Scientist: The target is an ASCH domain-containing protein, with this sequence: MSAHAIFDLAPLGSIVSWSDATPQPPERHKKKLSAWKTRNSQGRLIRKHGERTTGSYVARPDFTIHEGDFGGNGTIIVRIHRTFSVDSELIFNVLERPRTGSVRIFDRAGEYAELVHLAEDREAAEAWLKRHGYPNAVLDEVTANEVAADVIEGRAAA

The starting minibinder is: QKDYEVYIVTIFFKNDPKGSSIRLKFPNKIGQELKDELKEKSKKLSYEELVKLVLKYYKLSEEEWKKEQ

Predicted starting complex, target first:
Amino acid sequence: MSAHAIFDLAPLGSIVSWSDATPQPPERHKKKLSAWKTRNSQGRLIRKHGERTTGSYVARPDFTIHEGDFGGNGTIIVRIHRTFSVDSELIFNVLERPRTGSVRIFDRAGEYAELVHLAEDREAAEAWLKRHGYPNAVLDEVTANEVAADVIEGRAAA
Amino acid sequence: QKDYEVYIVTIFFKNDPKGSSIRLKFPNKIGQELKDELKEKSKKLSYEELVKLVLKYYKLSEEEWKKEQ
């Protein structure tokens, strides 16, 4: 899939991979491997940001993929994200879609909301929020109707 | 490639019930190197050590941004 197709079709909370279609370097070549991973990896789709105009500059639509949380004993201290333009020439795939009954946790309401967690259900979502500092969080349940609409429209590539 | 392919690293403040955080942008090379080291070491690091590690890479990122000028 193209980056534009991810922006248009992939639901927030999907696991998305990207690749430049090159083979992985040997693990002993740490510098080459690290550079290769910038173009060949995966993560959870957490934000889509539409086209914006600032003066004469037009920012192209982009999307953000979460790549990792780091901290001890289940406490998240550091989060890492990647942002991609819809004009990216990388090859994308949707590896997994949110299941029915999953609950998206957003850091806020509105167009600039970012998905901070995908919980298995509402009980798990509420428990997760007790451990994390998101005072303006908004919960959004993945419904059977949403999942059925994705299948009917052929967006779930499988 | 360089304009919208950046790493965003969020650091949460310790002991803040409001959940305050800061966000830092990294060039792809430096961000990936930080991620690799975090995957290897983060479980063994304290809060202060994790923050120091992120800030070490952030200082390296200043030099990398200069090369892109």

Every structure and outcome here is a computed prediction, not a laboratory measurement.

Is the R23K, L38Q mutant a stronger binder?

Colleague: No, it's predicted to be far weaker, and cannot be placed reliably on the target. In the starting design, our reference, binder Arg23 forms a salt bridge with target Glu114, and binder Leu38 rests against target Phe70 and Ile80. Lysine keeps the charge, so polar glutamine on that hydrophobic patch seems the likelier problem.

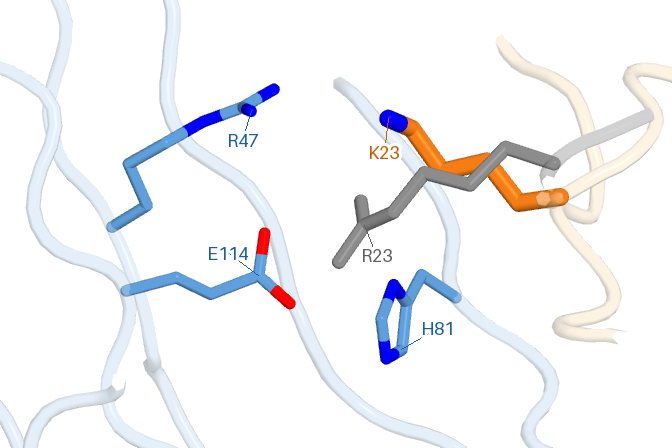
R23K, overlaid on the reference pose near target Arg47, His81 and Glu114, with the old side chain gray, the new one orange and target residues blue. Here and below, any dashes link polar atoms that lie close in one sampled model; the text counts only contacts that most of the models share.

Scientist: Is R23H with L38Y the better binder here?

Colleague: No, it's predicted to be much worse, again with no dependable pose. Histidine is shorter and mostly uncharged, a poor partner for target Glu114, while tyrosine may be too bulky beside target Phe70 and Ile80.

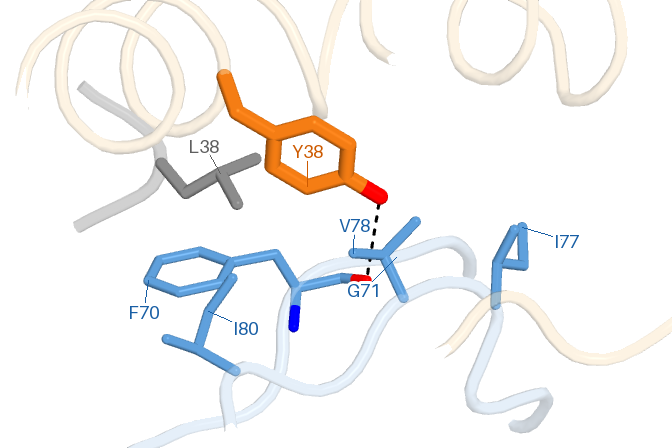
L38Y beside target Phe70, Ile77, Val78 and Ile80.

Scientist: Is binding enhanced by E5V and Q32M?

Colleague: No, predicted binding is diminished. Binder Val5 still touches target Phe84 but loses glutamate's hydrogen bond to target Ser88. Binder Met32 keeps target Ser34 and Thr38 while trading Lys37 for Ala35. These partly polar surroundings may suit the original side chains better.

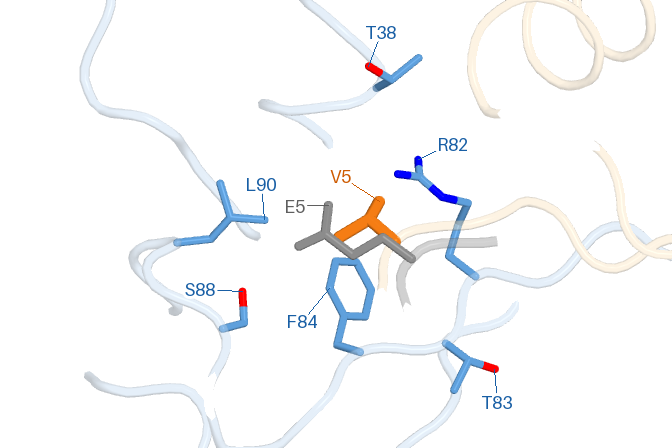
E5V near target Arg82, Phe84 and Ser88.

Scientist: Could you tell me whether V6H with T10D improves affinity?

Colleague: Yes, predicted affinity improves. Both positions lie on the binder's first strand and keep their backbone hydrogen bonds, to target Thr83 and Arg79 respectively. Asp10 adds a hydrogen bond to target His81, despite the like charge of target Glu114 nearby, and binder Ile8 now touches His81 too. Either change could be responsible, and both enter the reference.

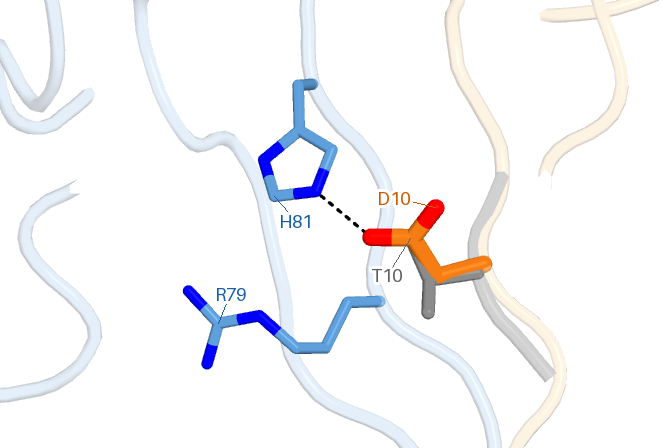
T10D beside target Arg79 and His81.

Scientist: How would D10T, K18L and R23E change the interaction?

Colleague: They likely wouldn't, by the prediction, so the reference stays. Binder Thr10 loses the hydrogen bond to target His81, and binder loop residue 18 still only grazes the target. Binder Glu23 gives up the salt bridge to target Glu114 but also escapes the like charge of target Arg47, which may offset the loss.

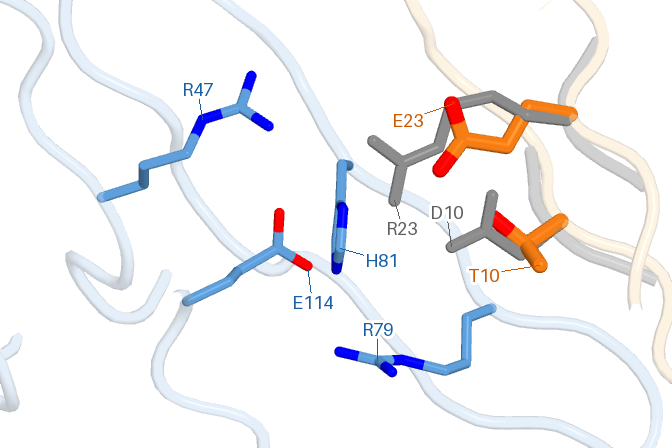
D10T and R23E near target Arg47, Arg79, His81 and Glu114.

Scientist: Evaluate the effect of V9L and V54I on affinity.

Colleague: Computed affinity decreases. Binder Leu9 presses against target Val78 and Ile80, which valine only brushed, and Ile54 in the binder's second helix keeps its contact with Val78. Binder Gln32 loses touch with target Thr38. The contacts don't clearly explain the drop, though larger side chains may crowd this area.

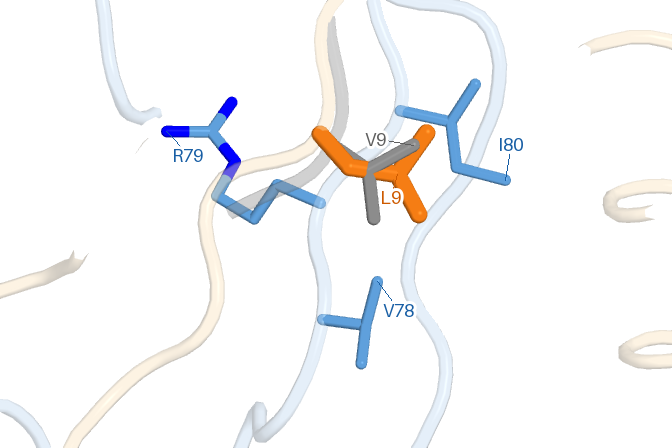
V9L beside target Val78, Arg79 and Ile80.

Scientist: Is the Y7A, I11D, L34V mutant a stronger binder?

Colleague: No, it's predicted to be far weaker, with no reliable placement. Alanine removes the ring that binder Tyr7 lays against target Glu67, Ile80 and Arg82, and binder Asp11 puts a charge near hydrophobic target Ile77. Binder Leu34 has no lasting target contact, so any effect there is probably indirect.

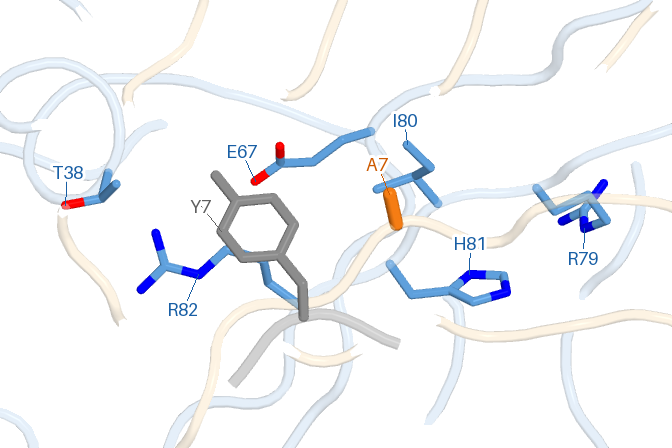
Y7A, overlaid on the reference pose near target Glu67, Ile80 and Arg82.

Scientist: Is L38P with L50I the better binder?

Colleague: No, it's predicted to be much worse, and its pose is uncertain. Proline probably disrupts the binder's first helix where Leu38 meets target Phe70 and Ile80. Isoleucine looks a milder replacement for binder Leu50, which touches target Ile77, but their effects can't be separated.

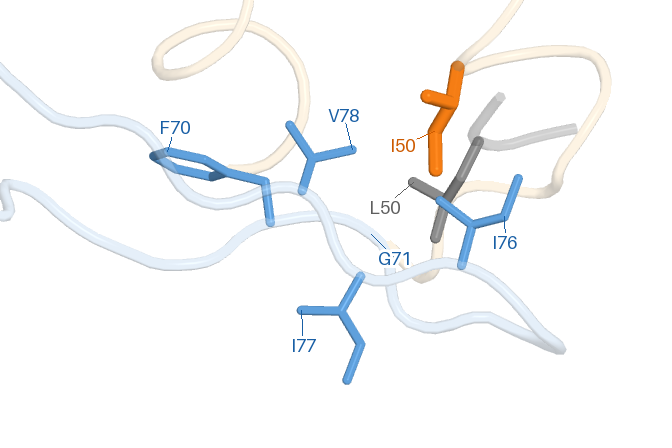
L50I near target Phe70, Ile76, Ile77 and Val78.

Scientist: Is binding enhanced by I8V and D10K?

Colleague: No, predicted binding is essentially unaltered, and neither is kept. Binder Val8 loses side-chain contact with target His81. Binder Lys10 leans on that histidine instead of hydrogen bonding to it, and forms a salt bridge with target Glu114. Both retain their backbone bonds, which may matter more than the charge at position 10.

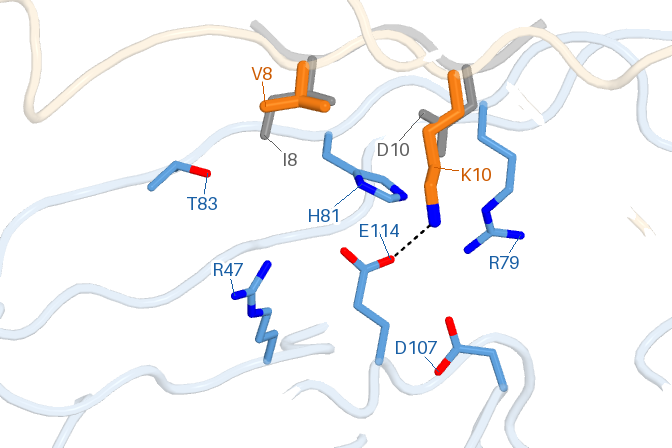
D10K and I8V near target Arg79, His81 and Glu114.

Scientist: Do E5F, R23Y and Q32L improve affinity?

Colleague: No, predicted affinity drops sharply, and no trustworthy pose emerges. In the reference, binder Glu5 pairs with target Arg82, binder Arg23 with target Glu114, and binder Gln32 lies against target Ser34, Lys37 and Thr38. Replacing all of them with largely hydrophobic groups may remove too much polar complementarity.

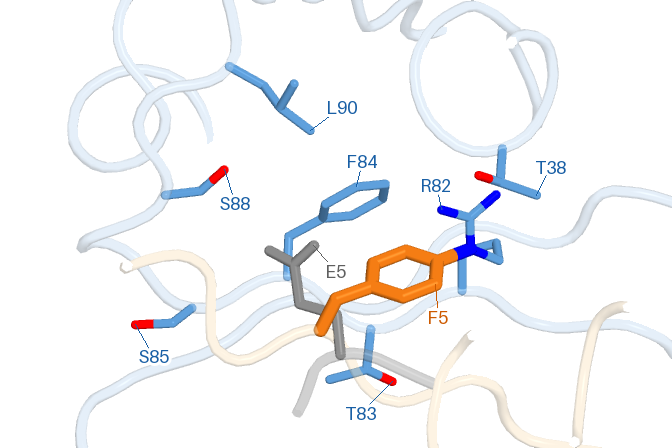
E5F near target Arg82, Phe84 and Ser88.

Scientist: How would Q32L and L34M change the interaction?

Colleague: They're expected to weaken it. Binder Leu32 touches only target Ala35, abandoning glutamine's contacts with Ser34, Lys37 and Thr38. Binder residue 34 makes no steady target contact either way, so I suspect the change at 32.

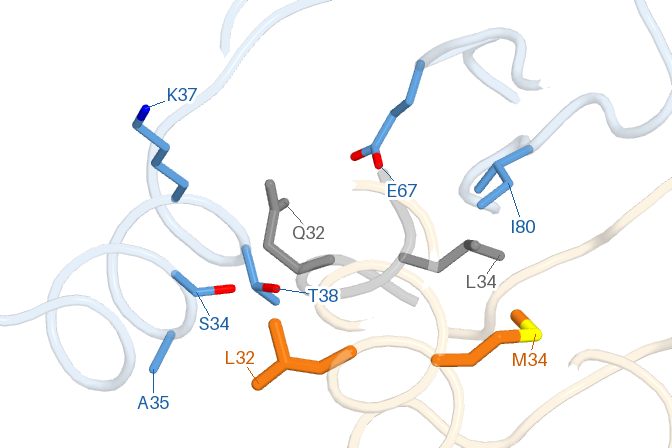
Q32L and L34M near target Ser34, Ala35, Lys37 and Thr38.

Scientist: What is the effect of E5M and K29E on affinity?

Colleague: None is discernible in the prediction, so the reference stands. Binder Met5 loses glutamate's bonds to target Arg82 and Ser88 but lies along target Thr38, Arg82 and Phe84. Binder Glu29 gains contact with target Ala35, and binder Asp36 forms a salt bridge with target Lys37. The gains may balance the losses.

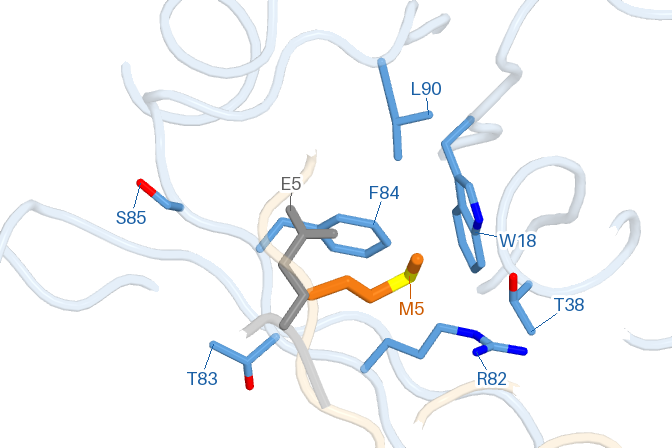
E5M near target Thr38, Arg82 and Phe84.

Scientist: Is the D3P, K18L mutant a stronger binder?

Colleague: Yes, it's predicted to be stronger, and becomes the reference. Binder Asp3 only skimmed target Glu89, whereas Pro3 settles against target Asp87 and Ser88, and binder Tyr4 gains a backbone bond to target Ser85. Proline may stiffen this end while removing a negative charge near acidic residues. Binder Leu18 remains peripheral, like the lysine, though it could contribute.

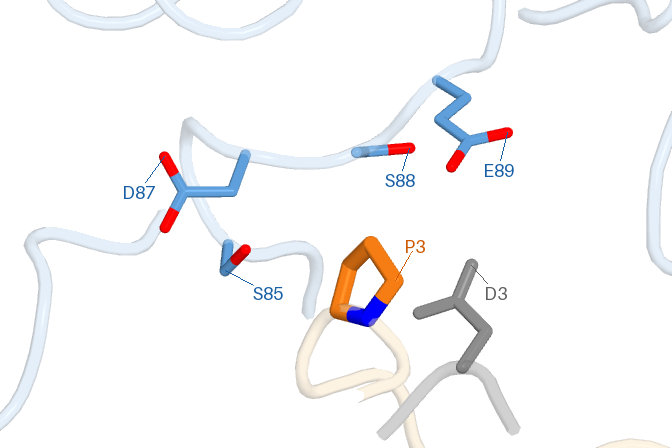
D3P, with the old binder overlaid on the new pose, near target Ser85, Asp87, Ser88 and Glu89.

Scientist: Is L18N with R23N the better binder?

Colleague: No, it's predicted to be worse. Binder Asn18 still only brushes the target around Gly133, and binder Asn23 loses the salt bridge to target Glu114. The earlier mutant with R23E lost that bridge without a net penalty, so these contacts don't fully explain the result.

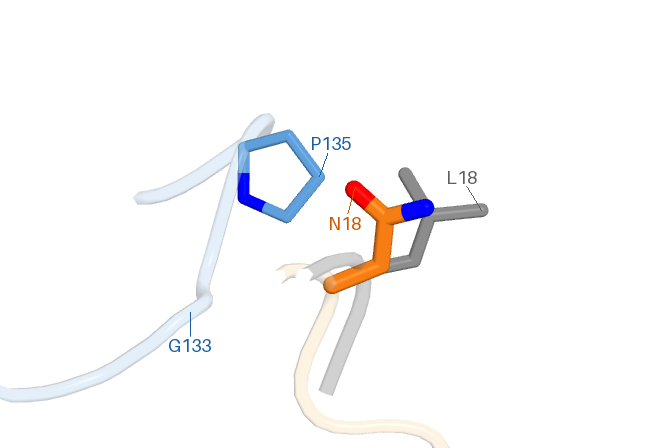
L18N near target Gly133 and Pro135.

Scientist: Is binding enhanced by I8V, D10P and L50E?

Colleague: No, predicted binding is greatly diminished, with no credible pose. Binder Pro10 lacks the amide hydrogen used in strand pairing, here with target Arg79, and binder Glu50 brings a charge to hydrophobic target Ile77. Both are likelier causes than I8V, which was tolerated alongside D10K.

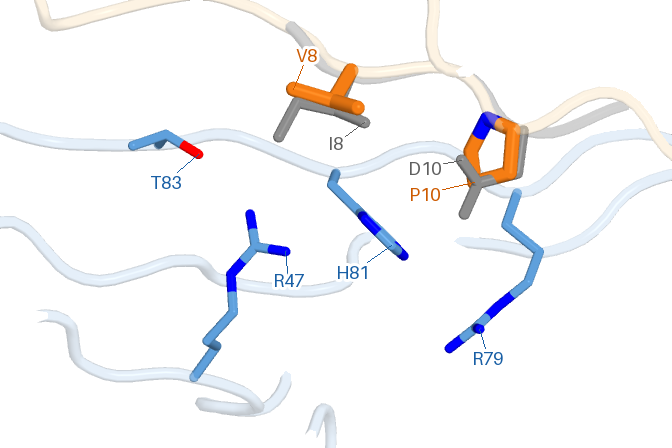
D10P and I8V near target Arg79, His81 and Thr83.

Scientist: Can you tell me whether I8P with L38Y improves affinity?

Colleague: No, computed affinity falls steeply, and the binder has no settled position. Proline probably disrupts binder residue 8's backbone pairing with target His81, while tyrosine at binder position 38 may again crowd target Phe70 and Ile80.

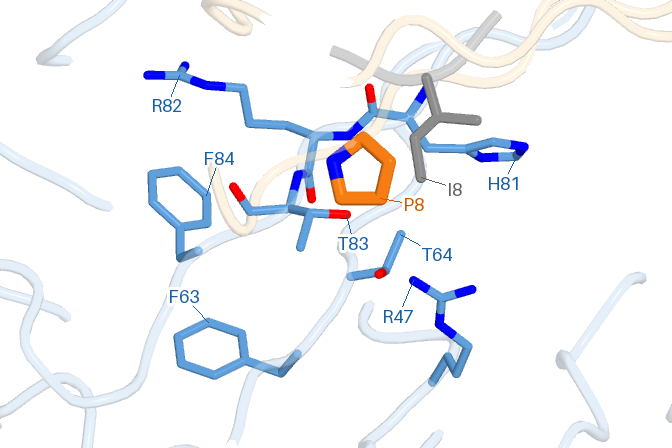
I8P, overlaid on the reference pose near target His81, Arg82 and Thr83.

Scientist: How would L38Q and K39P change the interaction?

Colleague: They're predicted to weaken it greatly. Binder Gln38 keeps target Phe70 but loses Ile80, as does binder Val9 with that same isoleucine. Binder Pro39 loses lysine's contact with Phe70 and may distort the helix, leaving the hydrophobic patch poorly covered.

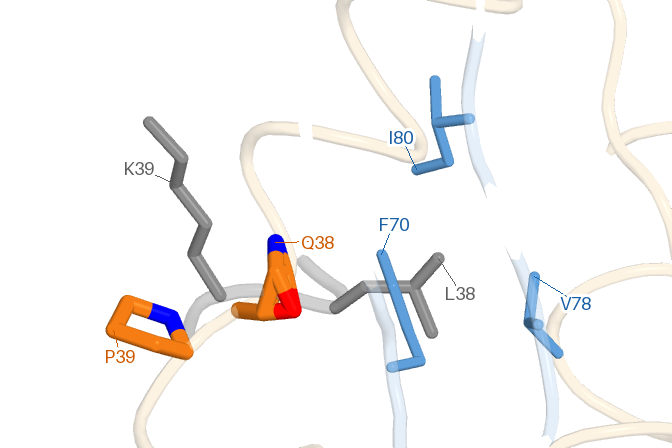
L38Q and K39P beside target Phe70, Val78 and Ile80.

Scientist: Evaluate the effect of E5K and L38A on affinity.

Colleague: Predicted affinity decreases sharply. Binder Lys5 leaves target Arg82, Phe84 and Ser88 for Asp62 and Thr83, near the like charge of Arg52. Binder Tyr4 loses its backbone bond to target Ser85, suggesting that this end of the strand shifts. Binder Ala38 still touches target Phe70 but no longer reaches Ile80.

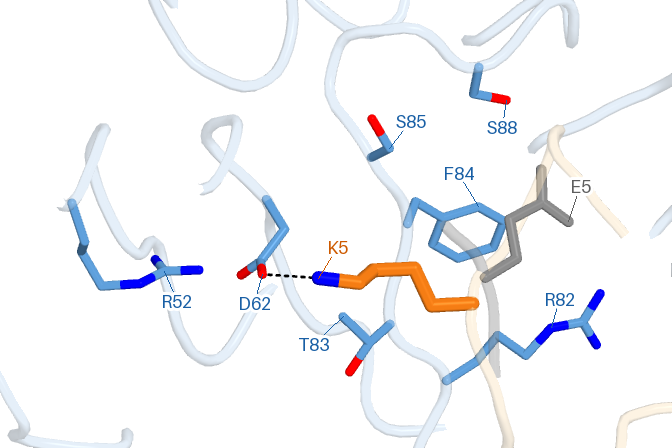
E5K near target Arg52, Asp62, Arg82 and Thr83.

Scientist: Is the N28V, L38I, K39V mutant a stronger binder?

Colleague: Yes, it's predicted to be stronger, and all three are kept. Binder Val28 stays against target Thr38 and swaps a hydrogen bond to target Arg82 for nonpolar contact. Binder Ile38 and Val39 both touch target Phe70, and binder Leu50 gains target Val78. Position 38 loses target Ile80 here too, so that contact seems dispensable. Better hydrophobic fit may explain the gain, but no single change can take the credit.

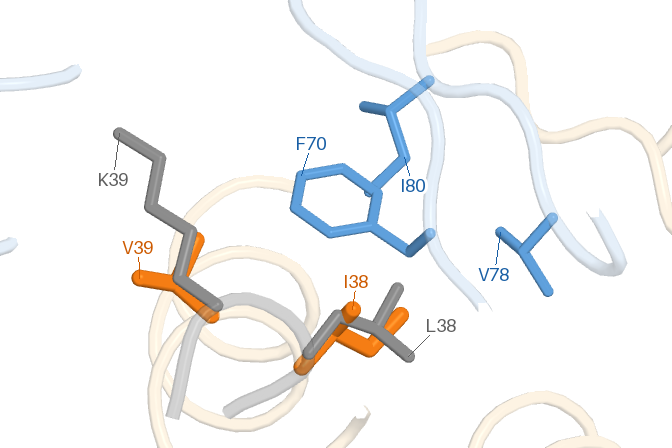
L38I and K39V beside target Phe70, Val78 and Ile80.

Scientist: Which design is best overall?

Colleague: That last mutant, which carries D3P, V6H, T10D, K18L, N28V, L38I and K39V. It's predicted to bind far better than the start, with a confidently modelled interface. Its sequence is: QKPYEHYIVDIFFKNDPLGSSIRLKFPVKIGQELKDEIVEKSKKLSYEELVKLVLKYYKLSEEEWKKEQ

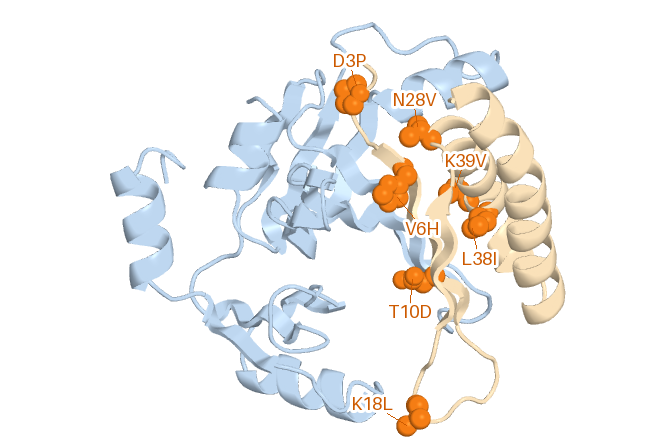
The final complex, with the target pale blue, the binder pale orange and side chains that differ from the start as orange spheres.

Scientist: What does this target want from a binder?

Colleague: The predictions favor a strand whose positions 4, 6, 8, 10 and 12 pair through the backbone with the target from Ser85 back to Ile77. The best design has proline just ahead of it at 3, and aromatic Tyr7 and Phe12 covering target Ile80 and Ile77. Position 10 accepts either charge.

On the binder's helices, they favor medium-sized hydrophobic residues at 38 and 39 against target Phe70, and leucine at 50 against target Ile77 and Val78. Nearer the polar surface, they favor binder Gln32 against the target helix, glutamate or methionine at 5 by target Arg82, and the untested binder Lys35 paired with target Glu67.

Since changes always came in groups, the warnings are inferences: avoid proline within the paired strand or at 38 and 39, polar, tiny or bulky residues at 38, charges facing target Ile77, and extra bulk at 9 and 54 together.